Changes to a minibinder against a Peptidase C51 domain-containing protein

A tyrosine on one strand of the target, a Peptidase C51 domain-containing protein, met the starting 65-residue minibinder in two ways, through packing and through a hydrogen bond between backbones. All structures and binding effects described here were predicted by computation, and none was measured.

Target sequence: MTLDEFVKKYNGKKVDFDGRYGAQCVDLFRQYCSDVLNIPQPAGVTGAREFYTEYEKKPVEVKYLQKLPYPENKPIAGDVVIFDKMRGNPYGHIAIVIAADKNYIKVLEQDGYAQTGTKFAYWKYTHVLGFLRKREEA

Starting binder: MIDSFDLSEKDKEALRNYYNMVHDPDGILTLDEKQFNAAESAFKKLKEKYGSEEFEKIYDKYFSF

Predicted starting complex, target first:
Amino acid sequence: MTLDEFVKKYNGKKVDFDGRYGAQCVDLFRQYCSDVLNIPQPAGVTGAREFYTEYEKKPVEVKYLQKLPYPENKPIAGDVVIFDKMRGNPYGHIAIVIAADKNYIKVLEQDGYAQTGTKFAYWKYTHVLGFLRKREEA
Amino acid sequence: MIDSFDLSEKDKEALRNYYNMVHDPDGILTLDEKQFNAAESAFKKLKEKYGSEEFEKIYDKYFSF
């Protein structure tokens, strides 16, 4: 499934990948791993930031995705962006990059707080740790 | 300074929402698609009224970080 097909399928819908804890940002990422990236499910985390900060300890991510630090790397469509903890959110956030420019990054995301389902959002880069990008076949 | 632009109140409000996101010191405010599209429409009108060169100066000074 392509990124565009994924967006069309899930935009405006709640994604609860494992049926637990309601629809959260990680649930959308897990669905993306299955439908678009075609990789095994990443292990569980306490917070979304751990997909970046603990990357080296995560065998699925290390094998199939490359870690790209920000600001050394620019995001591209299809990347997974990971945000650090921020005021009111000690866990961080994870989303799918749709487009980006110097001021903002457009993402497809799901907010666990409001439970409004999958939507587009425009973030500034303040808390961006970096990106996970599907490895090119060697 | 947004209040001084020759734009409708709706367009000015859209620019305020964008300004507030860009200048949020906590970096937690976001725009949804409706808010972003409204700001883009207002920027297009601002560019039409002031010309490309002056618009780029306004944008870089007030709407970029």

Each mutant was made from the baseline, the best design up to that point. Below, positions up to 65 are the binder's, and higher ones are the target's.

Mutant 1. D24P, I28M and L31I changed the loop after helix 1, where D24 had a backbone hydrogen bond to target K124, I28 lay against M86, and L31 paired its backbone with that of Y122. For this binder, predicted association was disfavored relative to the baseline. No reliable pose emerged, and the effects of the three changes could not be separated.

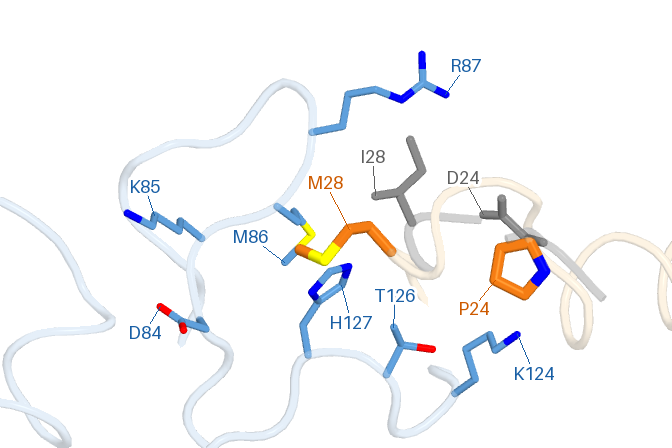
I28M and D24P laid onto the earlier pose near target M86, R87 and K124, with old side chains gray, new ones orange and target residues blue. The close-ups each come from a single predicted structure, whose polar contacts are dashed; some don't hold up in repeat predictions, and the text doesn't count them.

Mutant 2. D26H replaced a loop aspartate that packed and formed a salt bridge with target R87 and had a backbone hydrogen bond to H127. Once it was made, the modelled interaction was undermined. The binder could not be placed with confidence, but a mostly neutral histidine would be a poorer partner for arginine.

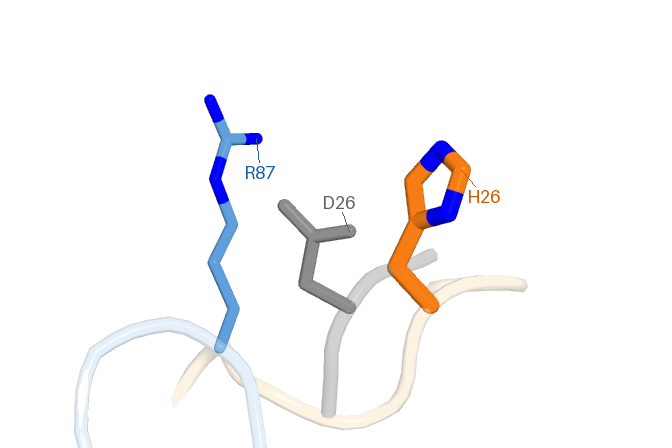
D26H beside target R87.

Mutant 3. F36W enlarged a helix 2 ring that rested against target Y104 and Y122. The change greatly strengthened predicted binding and entered the baseline. W36 met the same tyrosines, probably covering them more fully. Binder Y18 and M21 gained contacts with Y104, while Y59, F63 and S64 lost hydrogen bonds to N103.

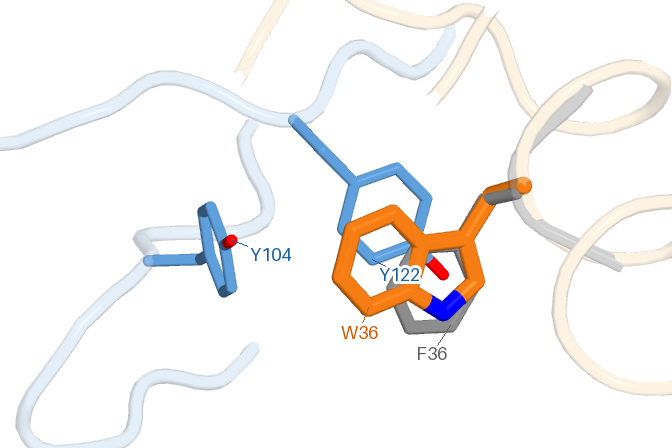
F36W with target Y104 and Y122.

Mutant 4. F65L changed the binder's last residue, which by now touched target N103, Y104 and K124. It left the computed hold on the target tighter and was carried forward. L65 had the same partners, so the contacts did not explain the gain.

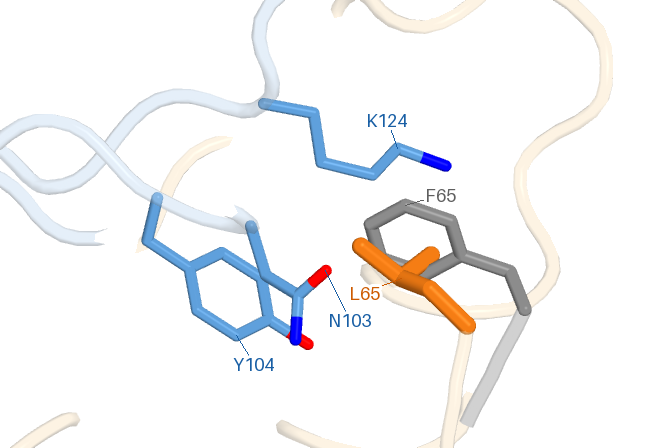
F65L with target N103, Y104 and K124.

Mutant 5. Y18D replaced a helix 1 tyrosine that both packed against and hydrogen-bonded to target Y104. Against the baseline, the prediction came out far worse. D18 kept a hydrogen bond but not the packing, and although binder V22 reached Y104, L65 lost its contacts. A small charged group was probably a poor substitute for a ring here.

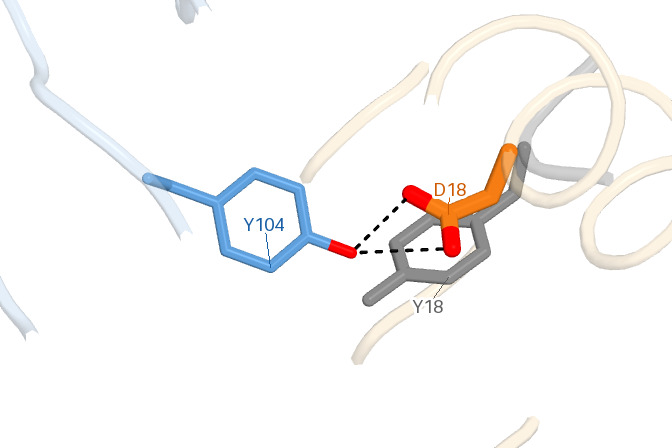
Y18D beside target Y104.

Mutant 6. V22F, D24T and F63I came together. V22 in helix 1 and D24 had backbone hydrogen bonds to target K124, and F63 in helix 3 only grazed Y104. With these changes, the binder was predicted to rank far below the baseline. Its pose was uncertain, and no single change could be blamed.

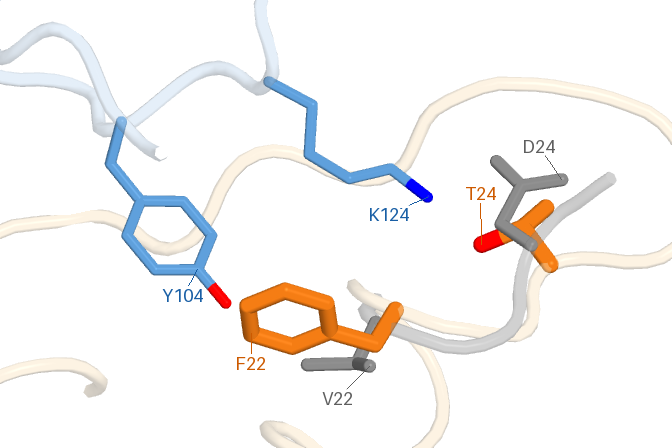
V22F and D24T laid onto the earlier pose, with target Y104 and K124.

Mutant 7. T30R, L31I and W36F altered three neighbors of target Y122, of which T30 also touched W123 and W36 also touched Y104. Computed association was strongly disfavored relative to the baseline. R30 packed against A121 and W123 and formed a salt bridge with E109, but sat near the positive K119. I31 kept its backbone bond, and both it and F36 touched the two tyrosines. Binder M21 lost contacts with Y104 and K124, and E33 lost its salt bridge to K106. Charge repulsion and the smaller ring may both have contributed.

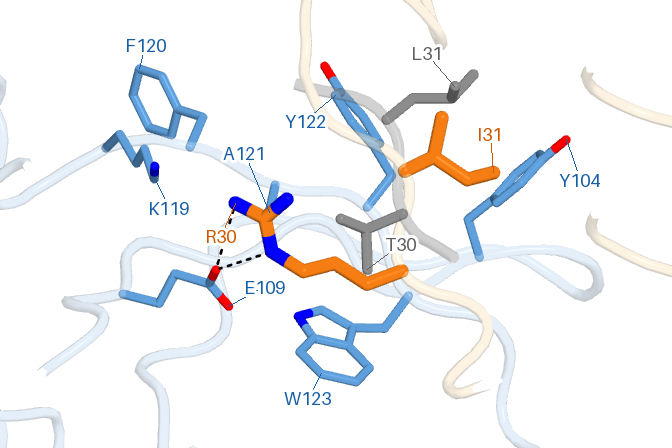
T30R and L31I among target Y104, E109, K119, Y122 and W123.

Mutant 8. D26Y put a ring in place of the aspartate paired with target R87. Once it was made, the predicted interaction was weakened. Y26 still lay against R87 and kept the backbone hydrogen bond to H127, but the salt bridge was gone. Together with D26H, this suggested that the negative charge mattered.

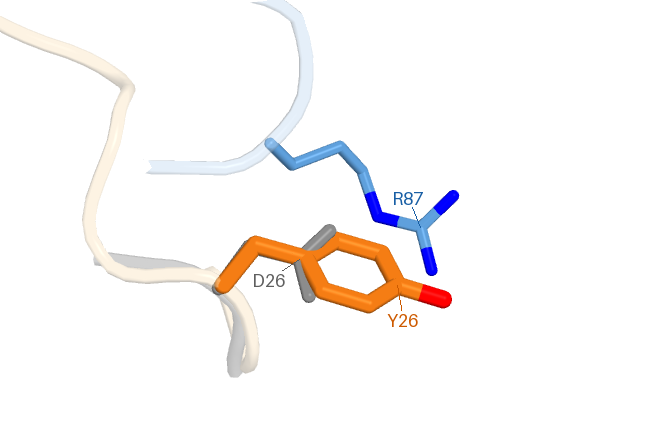
D26Y beside target R87.

Mutant 9. D24P, this time alone, changed the loop residue with a backbone hydrogen bond to target K124. It greatly weakened modelled binding and gave no dependable pose. Proline lacks an amide hydrogen and restricts the backbone, so it may have distorted the loop.

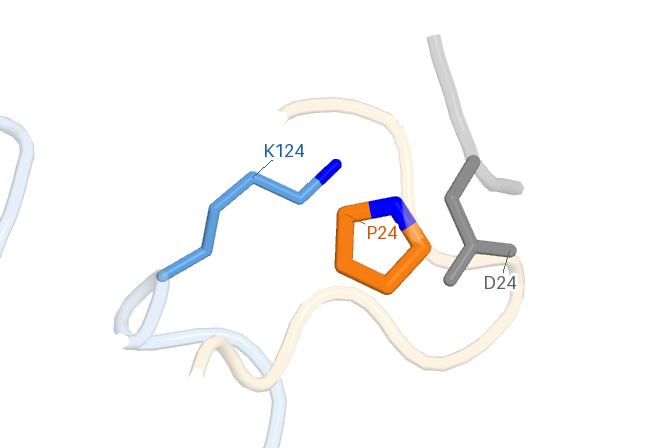
D24P laid onto the earlier pose beside target K124.

Mutant 10. T30L replaced the loop threonine lying against target Y122 and W123. It left the expected hold on the target much looser. The new contacts could not be established, but the position may suit a small polar side chain better than a larger hydrophobic one.

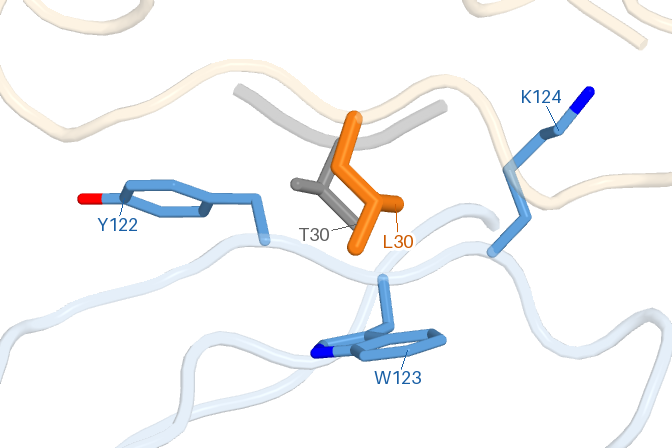
T30L with target Y122, W123 and K124.

Mutant 11. W36F alone restored the original ring against target Y104 and Y122. Compared with the baseline, the computed result was far worse. F36 touched both tyrosines and binder L31 gained packing with Y122, but M21 lost its Y104 packing and its bond to K124. Binder Y18 switched its hydrogen bond from Y104 to N103, which Y59 also bonded again. This partly reversed mutant 3, suggesting that tryptophan helped seat helix 1 against Y104.

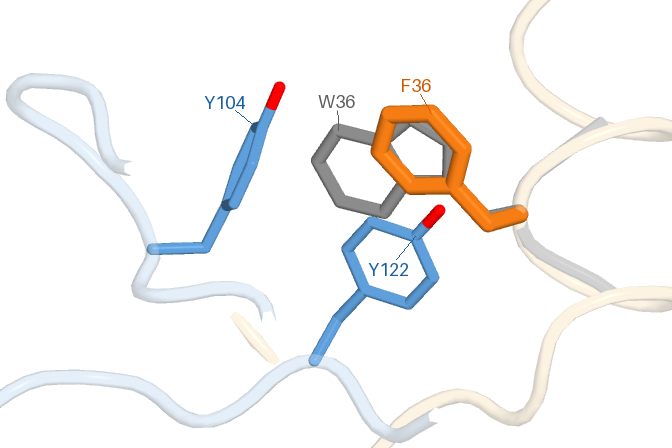
W36F with target Y104 and Y122.

Mutant 12. G27A, T30W and L65V were combined. G27 in the loop had brushed target K124, T126 and H127, T30 lay against Y122 and W123, and L65 met N103, Y104 and K124. With these changes, the binder ranked far below the baseline in predicted binding. No trustworthy pose was found. Bulk at position 30 was a plausible cause, given T30L, but was not isolated.

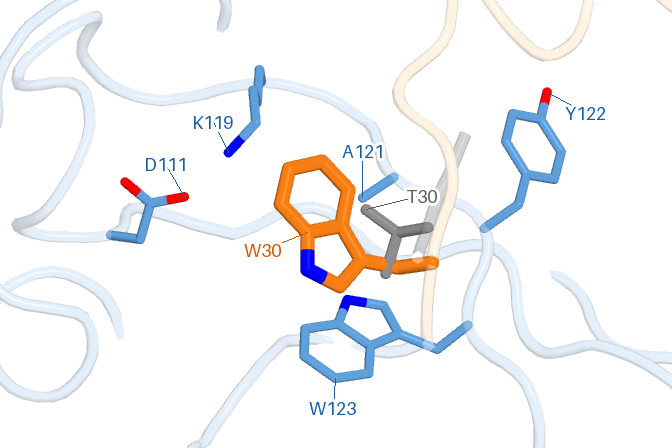
T30W among target D111, K119, A121, Y122 and W123.

Mutant 13. G27N, T30Y and L65W enlarged the same three residues, starting from the same contacts. Modelled association was heavily disfavored relative to the baseline, and the binder's placement was unresolved. Crowding at position 30 or loss of glycine's flexibility might have contributed, as might the larger terminal residue.

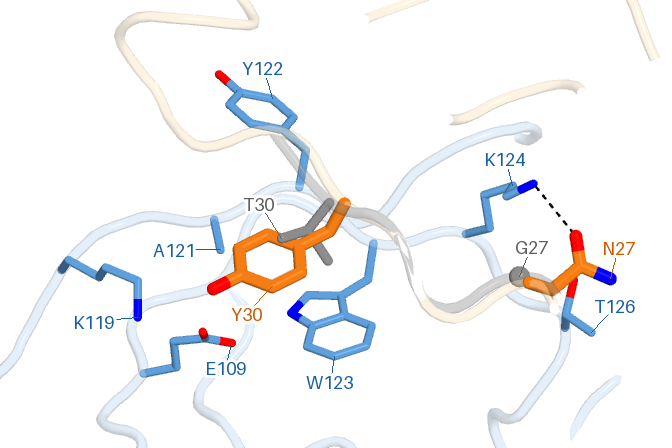
T30Y and G27N near target Y122, W123, K124 and T126.

Mutant 14. D24E, W36V and F63V lengthened the residue bonded to target K124, shrank the one covering Y104 and Y122, and trimmed the one at the fringe of Y104. Once they were made, the predicted interaction was severely undermined. There was no reliable pose to inspect. Losing the tryptophan was a likely factor, in line with mutant 11, though the other changes may have added to it.

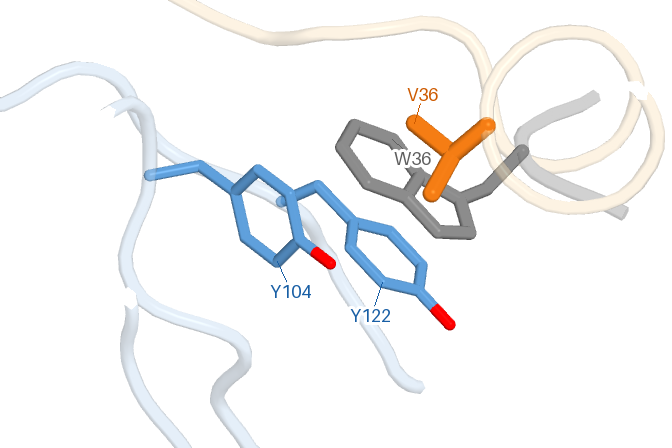
W36V with target Y104 and Y122.

Mutant 15. Y18F, M21F and I28T changed two helix 1 residues that touched target Y104 and the loop residue against M86. The changes strengthened predicted binding, and all three joined the baseline. F18 packed against Y104 without the hydrogen bond, and T28 still met M86. F21 kept the backbone hydrogen bond to K124 and spread across Y104, Y122, W123 and K124. That broader packing may have helped, but no mutant tested it alone.

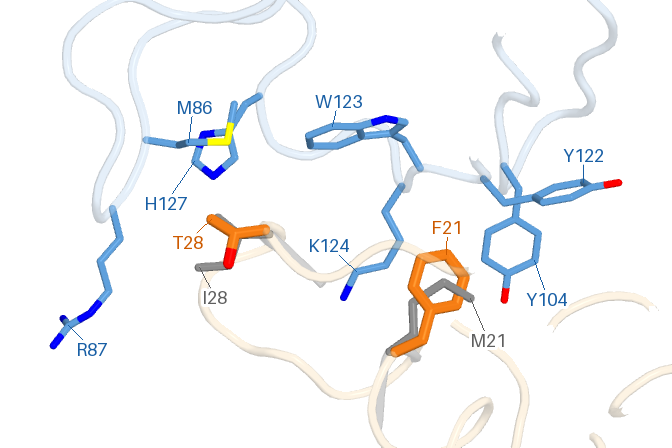
M21F and I28T with target M86, Y104, Y122, W123 and K124.

Mutant 16. L31W enlarged the loop residue whose backbone paired with target Y122. It left the computed hold much looser than the baseline's, with no convincing pose. The indole may have been too large to allow that pairing.

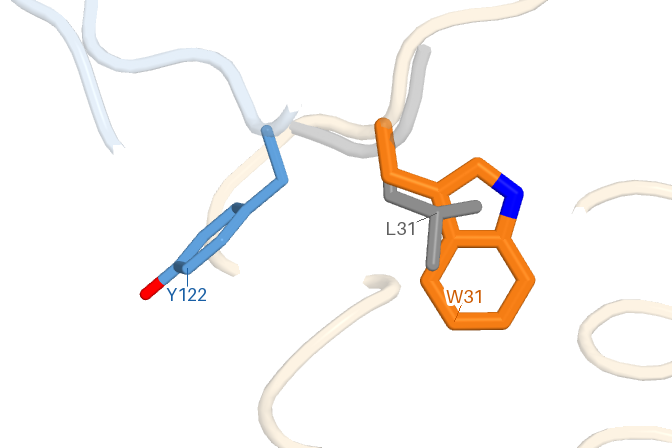
L31W beside target Y122.

The best design overall was mutant 15, which carried Y18F, M21F, I28T, F36W and F65L. It was predicted to bind far better than the start, and its interface was modelled with confidence.

Final binder: MIDSFDLSEKDKEALRNFYNFVHDPDGTLTLDEKQWNAAESAFKKLKEKYGSEEFEKIYDKYFSL

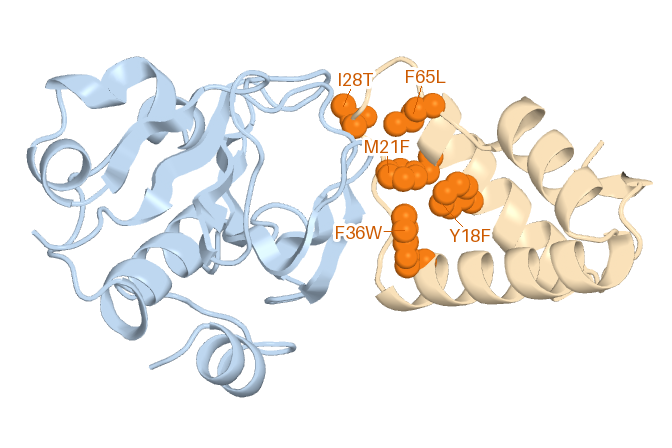
The whole final complex, with the target pale blue, the binder pale orange and side chains that differ from the start as orange spheres.

The predictions favored a binder that covered target Y104 and Y122 with aromatic and hydrophobic side chains. Tryptophan at binder position 36 had the clearest support, and leucine did better than phenylalanine at 65. Phenylalanines at 18 and 21 were favored as a set with threonine at 28, and the ring at 18 seemed to matter more than its hydrogen bond.

Around this patch, the favored design kept aspartate at 26 for target R87, glutamate at 33 for K106 and F120, and backbone hydrogen bonds from 21, 22 and 24 to K124 and from 31 to Y122. The predictions argued against aspartate at 18, proline at 24, loss of the charge at 26, side chains larger than threonine at 30, tryptophan at 31 and a smaller residue at 36.